# An antibody Fv against an *Exiguobacterium* HPr domain-containing protein

The target was an HPr domain-containing protein from *Exiguobacterium*: MEKTYHVTVERGFATLLTRCAHFALAHNVVIRLDSFRLEPTPEALVEALALPIGTHTELRLTVNDDSTVDEFERFLSTYQL

The starting Fv, numbered sequentially along each chain: VH: QVQLQESGPGLVAPSQSLSITCTVSGFSDDTYLDNWVRQPPGKGLEWLGMILSQGYTFYNSALKSRLSISKDNSKSQVFLKMNSLHTDDTARYYCARIVSAEEPYWGQGTTLTVSS VL: DIVLTQSPASLSASVGETVTITCRASGNINNRLAWYQQKQGKSPQLLVYYASNLADGVPSRFSGSGSGTQYSLKINSLQPDDFGSYYCQHQGSSTLTFGGGTKLEIK

In silico complex, binder last:
């Protein structure tokens, strides 16, 4: 299943995306910023910094397990959304 | 205010190495890209490479074998090293910090002349 | 690697004219394109980011447009201060690329 989270780009967004990439690896799930799959790579950081502050964009979580969705949402609640 | 200042040797002989330092002041930030860009006299801007706040580097593929970018966070400094200089490496060298798409910070640049 | 083809390479125009500079990318760059102005002896100055957003302090006579592989910078009602060089720039995930530049000269 796929869950979509609407987010606004703020300072610290690159840190959020880096942590999302590590979450995706740790839980063997896919997280996309728009169409770009987040992986724990330096390229993901560069992609995050290419978006202007104030941009409305989307994080998309592809997952087969509701408990992972709950865990991801708790993870996101520690960052401004 | 974020400020970038490049400093380098000014004049270097061919086949020698270049070292340029970019000193960043006025702000600390957790995530950014530090770029090196050069401009030969009367010519366009050429990207050389970048170092991410976490230390990863990317280089212009045409120059990669001669380039090294590093940093010292304790001194807020970013370094460009270029080996095996040619007269074609004569240019103004800039550092630029990208904090977000709307926040590039450029130094004023430093001129390198490669001449016998 | 993305290549940016900027045109024209040079342009002569009079104060009060409207000019358009184009930048074509070798592949889709998803609006990750900026426009810079550079005056002789100065560092590049950001005009437009993310294809169409005006940077702080840039006059509204500047505008950026385009998408995909085709982008443009338009300068309405040229002022004497607008003469200089213009560069498009793309931020890729592991590269940064400049167009070849456009020299805008007073006629």
């Amino acid at each position: 299943m796929e869950k979509t989270y609407h987010v606004t780009v703020e300072r610290g967004f690159a840190t959020l995306l880096t942590r999302c990439a590590h979450f995706a690896l740790a839980h063997n799930v896919v997280i996309r910023l728009d169409s770009f799959r987040l992986e724990p790579t330096p390229e993901a950081l560069v992609e995050a910094l290419a978006l202007p502050i104030g941009t409305h964009t989307e994080l998309r979580l592809t997952v087969n397990d509701d408990s992972t969705v709950d865990e991801f949402e708790r993870f996101l609640s520690t960052y401004q959304l | 205010q974020v400020q970038l200042q490049e400093s380098g040797p000014g004049l270097v002989a061919p086949s020698q190495s270049l070292s340029i330092t970019c000193t960043v002041s006025g702000f600390s930030d957790d995530t950014y890209l530090d770029n090196w860009v050069r401009q030969p006299p009367g010519k366009g801007l050429e990207w050389l490479g970048m170092i991410l706040s976490q230390g990863y580097t990317f280089y212009n593929s045409a120059l990669k074998s001669r380039l090294s970018i590093s940093k010292d966070n304790s001194k807020s400094q970013v370094f460009l090293k270029m080996n095996s200089l040619h007269t074609d490496d004569t240019a103004r060298y800039y550092c630029a910090r990208i904090v977000s798409a709307e926040e590039p910070y450029w130094g004023q640049g430093t001129t390198l002349t490669v001449s016998s | 690697d993305i290549v940016l083809t900027q045109s024209p390479a040079s342009l002569s125009a009079s104060v009060g004219e409207t000019v358009t500079i184009t930048c074509r990318a070798s592949g889709n760059i998803n609006n990750r394109l900026a426009w810079y102005q550079q005056k002789q002896g100065k560092s590049p100055q950001l005009l437009v980011y993310y294809a169409s957003n005006l940077a702080d302090g840039v006059p509204s006579r500047f505008s950026g447009s385009g998408s995909g592989t085709q982008y443009s910078l338009k300068i309405n009602s040229l002022q004497p201060d607008d003469f200089g060089s213009y560069y498009c720039q793309h931020q890729g995930s592991s590269t940064l690329t400049f167009g070849g530049g456009t020299k805008l000269e007073i006629k």

All structures and binding effects here are computed rather than measured, and may be mistaken.

## The heavy-chain loops and the target's helices

With heavy-chain D30E/I98R, the binder was expected to bind more tightly, and this mutant became the running best. In CDR-H1, D30 had made no stable contact, whereas the longer E30 formed a salt bridge with target R19. In CDR-H3, I98 had only grazed target L49, whereas R98 hydrogen-bonded to its backbone. Heavy-chain T31 also gained a hydrogen bond to target T15. Greater reach plausibly helped, although neither mutation was tested alone.

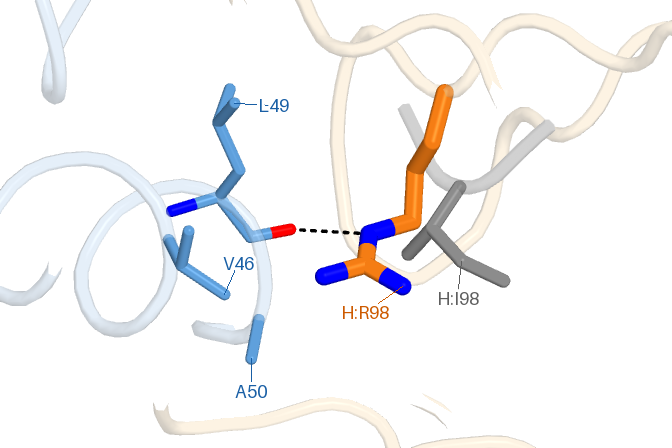
Heavy-chain I98R beside target V46, L49 and A50, with the old side chain gray, the new one orange and target residues blue. Only one of the repeated predictions is pictured each time, with dashes for its possible hydrogen bonds; only those that persist from model to model count as bonds in the text.

Predicted affinity following heavy-chain L33M, with the running best as reference, decreased. Methionine lay against target V46 and L49 as leucine had, but neighbouring heavy-chain E30 and T31 lost their bonds to target R19 and T15. The branched, less flexible leucine may position CDR-H1 better.

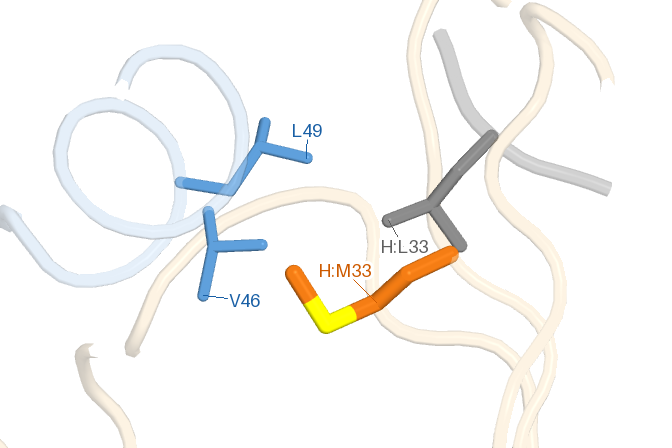
Heavy-chain L33M beside target V46 and L49.

Provided heavy-chain F58I and light-chain S94G were present, the modelled hold on the target stayed about the same, and the running best was kept. In CDR-H2, I58 retained phenylalanine's contact with target P42 but not E43, while G94 gave up a marginal touch on target E43. The bridge to target R19 also vanished, perhaps offset by new packing on target A50 and L51.

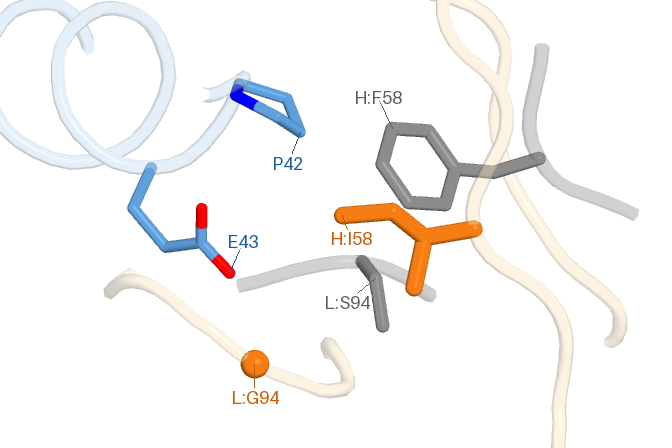
Heavy-chain F58I and light-chain S94G beside target P42 and E43.

## CDR-L2, CDR-H2 and the target's prolines

When light-chain Y50I/S94Y was introduced into the running best, predicted binding declined. Position 50 exchanged a ring resting on target P52 for an isoleucine against target A50. Y94 gained a hydrogen bond to target E43, but heavy-chain L33 and M50 left target V46, and heavy-chain D29 lost its bridge to target R11. One new bond apparently could not repay these losses.

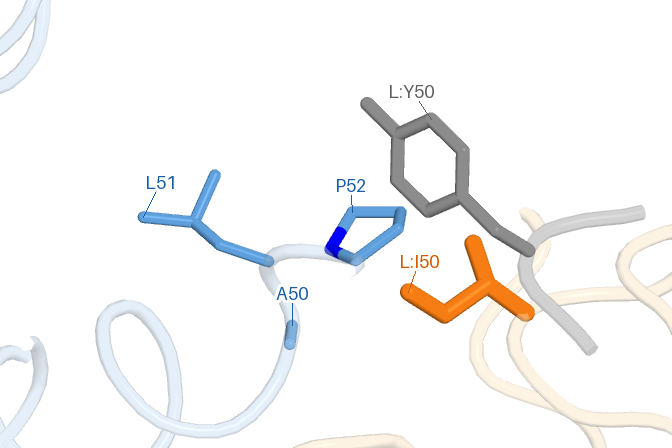
Light-chain Y50I beside target A50, L51 and P52.

For heavy-chain Y56A, the verdict was likely better binding, and the mutation was carried forward. Alanine touched target P42 just as tyrosine had. The ring was evidently dispensable, but the contacts did not explain the gain.

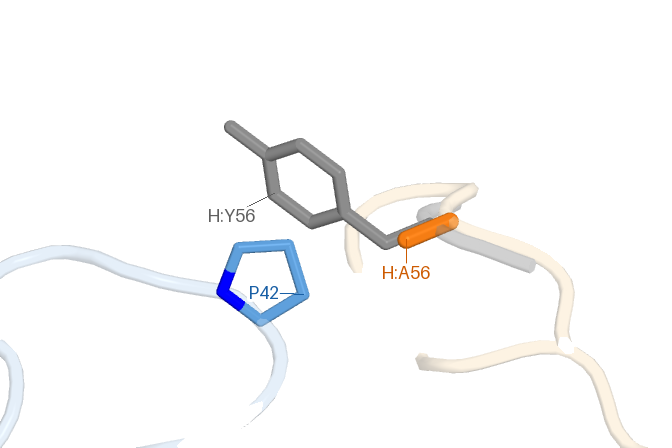
Heavy-chain Y56A beside target P42.

With heavy-chain L52R and light-chain L96I, the binder was expected to bind far less tightly. L52 had nestled against target P42, L45 and V46, while L96 had only brushed target V46. The mutant could not be placed reliably, so its contacts were unknown. A charge on this hydrophobic patch was a plausible, unproven cause.

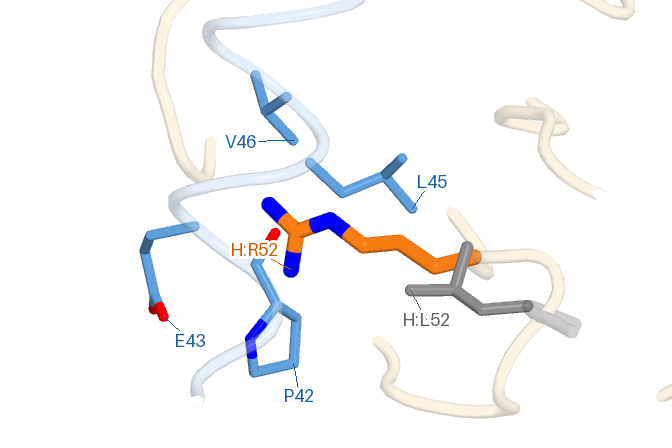
Heavy-chain L52R beside target P42, E43, L45 and V46.

## CDR-H1 and target R11 to R19

Computed affinity fell below that of the running best following heavy-chain D29E/T31I. E29 preserved the salt bridge with target R11. I31 kept threonine's packing on target A14 and L45 and added L49, but had no hydroxyl, and both hydrogen bonds to target T15 disappeared. So did the bridge to target R19, suggesting that extra hydrophobic contact was a poor substitute for this polar network.

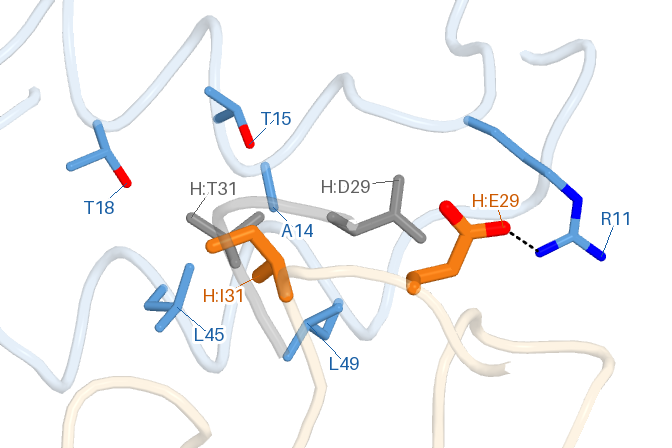
Heavy-chain D29E/T31I beside target R11, A14, T15, T18, L45 and L49.

Provided heavy-chain Y32S was present, the binder's hold was predicted to loosen. Both residues merely skimmed target L45 and L49. However, heavy-chain E30 switched from target R19 to R11, which heavy-chain D29 released. Tyrosine may therefore support the loop's shape more than it contacts the target.

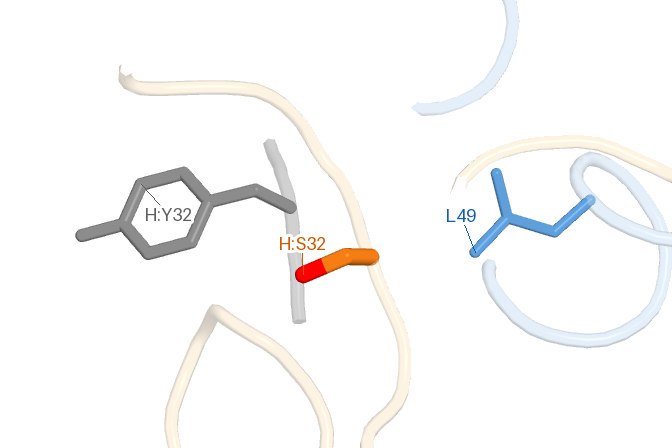
Heavy-chain Y32S beside target L49.

When heavy-chain E30D/T31I was introduced, modelled binding declined. The shorter D30 lost glutamate's contacts with target T15 and R19. I31 again reached target L49, and this time still packed on T15, but without hydrogen bonds. Keeping the charge at position 30 and a branched shape at 31 seemed insufficient.

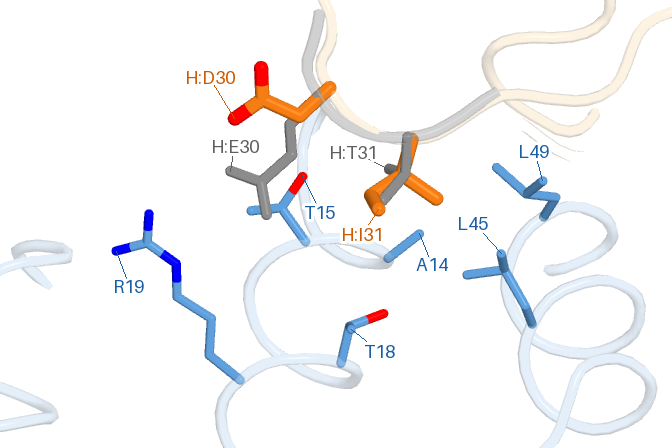
Heavy-chain E30D/T31I beside target A14, T15, T18, R19, L45 and L49.

## CDR-H3 and the light-chain edge

For light-chain R32P/G92R, the forecast was likely no change, so the running best stood. Proline removed the CDR-L1 salt bridge to target E47, while R92 in CDR-L3, like glycine, only grazed target V46 and E47. Either that bridge mattered little, or the nearby new charge and added packing elsewhere compensated.

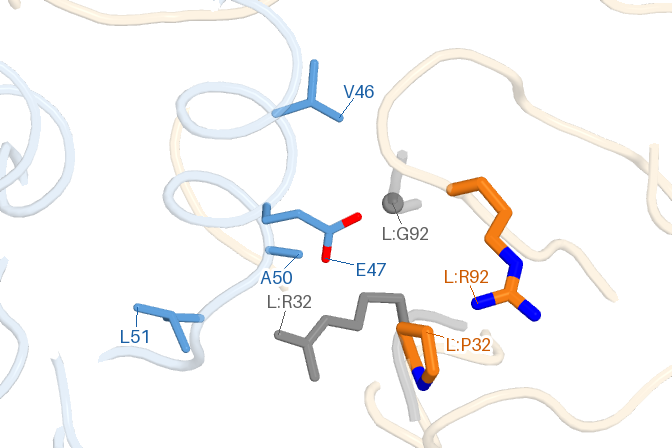
Light-chain R32P/G92R beside target V46, E47, A50 and L51.

With heavy-chain E30D/R98F, the binder was expected to bind much less tightly. D30 again failed to reach target R19, and F98 scarcely met target L49, against which arginine had rested. Light-chain S93 also lost its backbone hydrogen bond to target E47. The drop exceeded that for E30D/T31I, hinting that a long, flexible, polar side chain suited position 98 better than a ring.

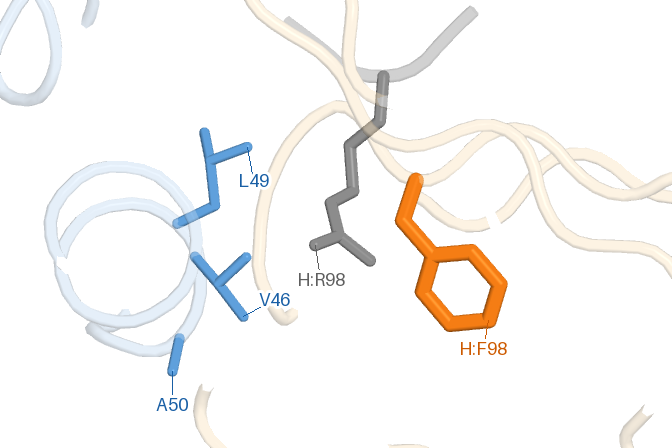
Heavy-chain R98F beside target V46, L49 and A50.

Predicted affinity decreased following heavy-chain E103D with light-chain G92K. E103 had packed against target R11 and formed a salt bridge with it; D103, one methylene shorter, did neither. K92 barely met target V46, and heavy-chain L33, M50 and L52 all lost that valine. Either loss could have accounted for the decline.

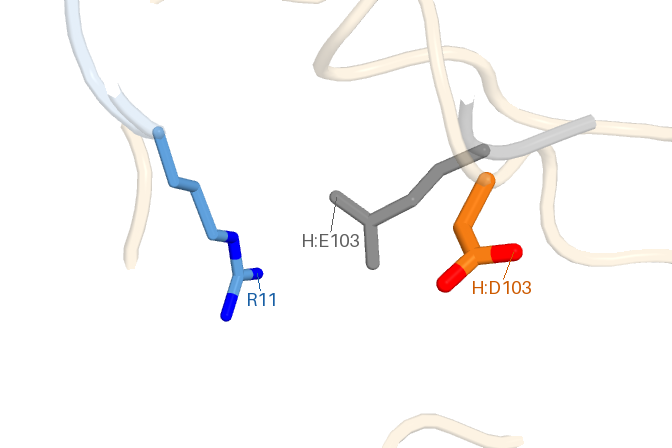
Heavy-chain E103D beside target R11.

## Around target L45 and V46

Provided heavy-chain S53I and light-chain G92L were present, the modelled hold loosened greatly. S53 had lain just within reach of target L45, and G92 of target V46 and E47. No trustworthy complex emerged. Branched side chains may have crowded these sites, although the larger arginine had been tolerated at 92 alongside light-chain R32P.

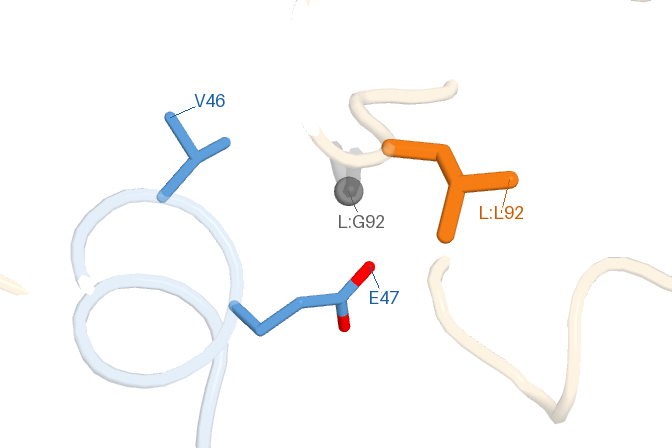
Light-chain G92L, laid onto the earlier design's pose, beside target V46 and E47.

When heavy-chain L52M/Y105E was introduced, predicted binding declined sharply, again without a dependable pose. Y105 in CDR-H3 had made no lasting contact, whereas L52 had covered target P42, L45 and V46. Methionine is uncharged, so any fault at 52 common to this mutant and L52R would more likely be shape than charge. Both, however, carried a second mutation.

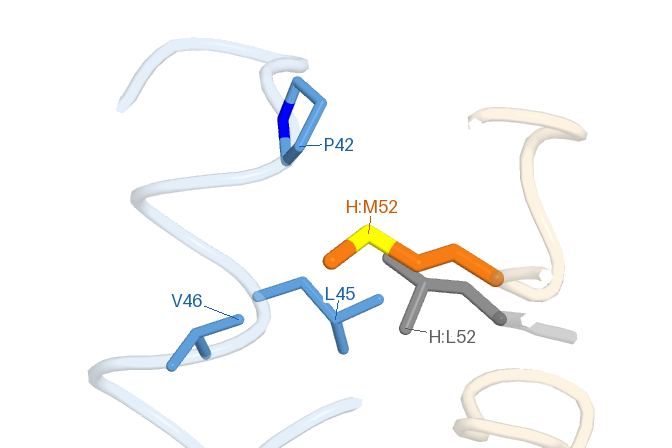
Heavy-chain L52M beside target P42, L45 and V46.

For heavy-chain Y32H with light-chain G92N, the outlook was likely worse binding. H32 remained at the fringe of target L45 and L49, and N92 at that of V46. Heavy-chain T31 gained hydrogen bonds to target T15 and T18, but heavy-chain L33, M50 and L52 came away from target V46. The same exchange had accompanied light-chain G92K, suggesting that these polar gains could not replace the hydrophobic packing.

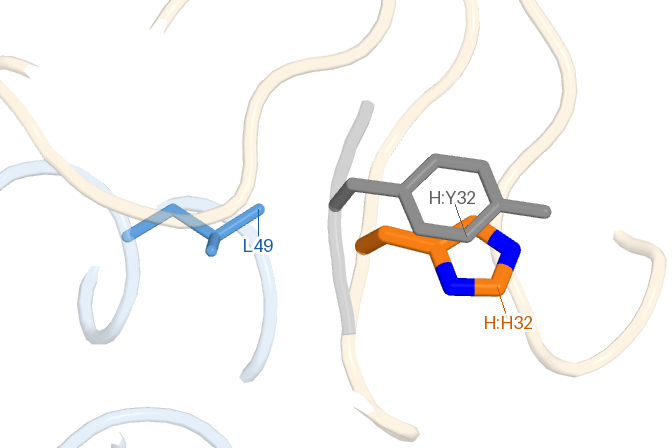
Heavy-chain Y32H beside target L49.

## The heavy-chain rim

With heavy-chain E30Q/Q54Y, the binder was expected to bind less tightly. Y54 in CDR-H2 lay against target L45 as glutamine had. Q30 had glutamate's length without its charge, and made only glancing contact with target T15 and R19. The missing salt bridge was the likelier cause.

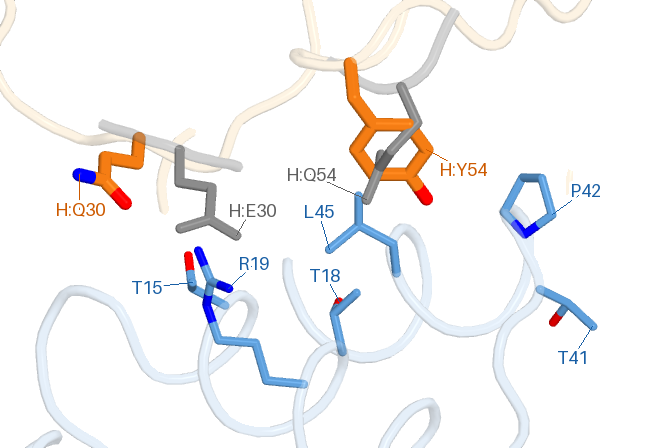
Heavy-chain E30Q/Q54Y beside target T15, T18, R19, T41, P42 and L45.

Computed affinity also decreased following heavy-chain E30H alone. Histidine kept neither the bridge to target R19 nor the packing on T15. Together with the aspartate and glutamine mutants, this implied that position 30 needed both reach and negative charge.

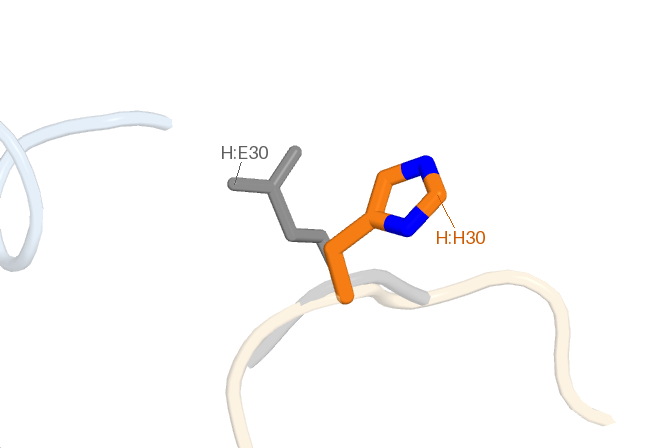
Heavy-chain E30H, with the old binder laid onto the new pose and no target residue near enough to draw.

Provided heavy-chain F27I/E102S was present, the hold was predicted to tighten, and this mutant became the running best. I27 lightly touched target R11, where phenylalanine had made no stable contact, while S102 gave up most of glutamate's packing on target I53. Heavy-chain V99 now packed on target R11, and heavy-chain Y105 hydrogen-bonded to it. The benefit thus appeared indirect and could not be assigned to either mutation.

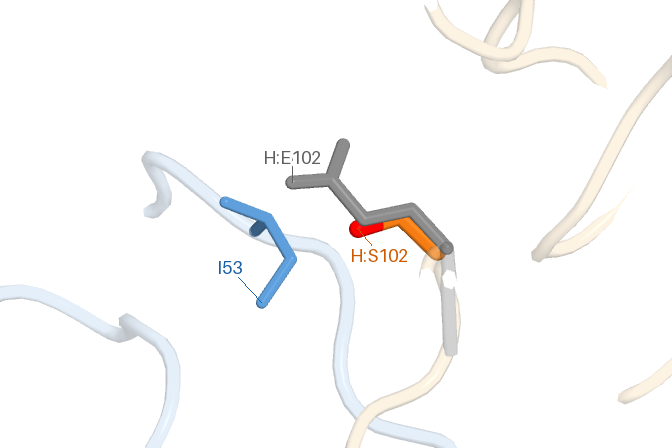
Heavy-chain E102S beside target I53.

## What the target wants from a binder

The best design overall carried heavy-chain F27I/D30E/Y56A/I98R/E102S and an unchanged light chain. It had a confidently modelled interface and was predicted to bind far better than the starting Fv.

Its sequence was: VH: QVQLQESGPGLVAPSQSLSITCTVSGISDETYLDNWVRQPPGKGLEWLGMILSQGATFYNSALKSRLSISKDNSKSQVFLKMNSLHTDDTARYYCARRVSASEPYWGQGTTLTVSS VL: DIVLTQSPASLSASVGETVTITCRASGNINNRLAWYQQKQGKSPQLLVYYASNLADGVPSRFSGSGSGTQYSLKINSLQPDDFGSYYCQHQGSSTLTFGGGTKLEIK

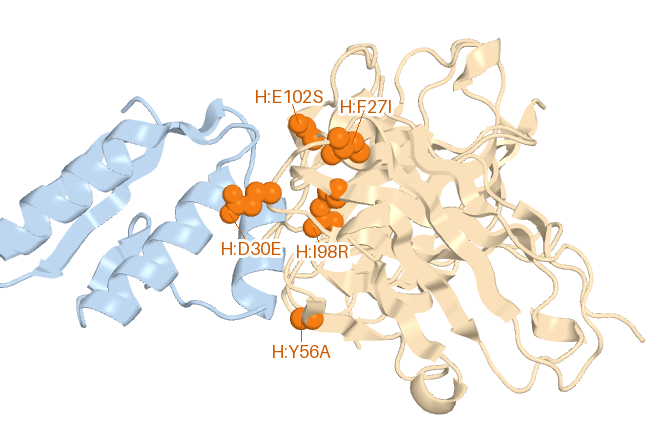
The final complex, with the target pale blue, the binder pale orange and side chains differing from the start as orange spheres.

The predictions favored a hydrophobic centre, with heavy-chain L33, M50 and L52 covering target P42, L45, V46 and L49, and light-chain Y49 and Y50 against target P52. Around it, they favored acids long enough to reach the target's arginines: heavy-chain E30 for R19, and heavy-chain E103, assisted by D29, for R11. Target T15 suited the hydroxyl of heavy-chain T31, and the backbone of target L49 suited a long donor such as heavy-chain R98. Small side chains sufficed at heavy-chain 56 and 102.

The predictions argued against shortening or neutralising the two glutamates, making heavy-chain 31 purely hydrophobic, replacing heavy-chain Y32, L33 or L52, and gaining peripheral hydrogen bonds at the expense of packing on target V46. No substitution of light-chain G92 came with a predicted gain. Most of these preferences rested on paired mutations and remained inferences.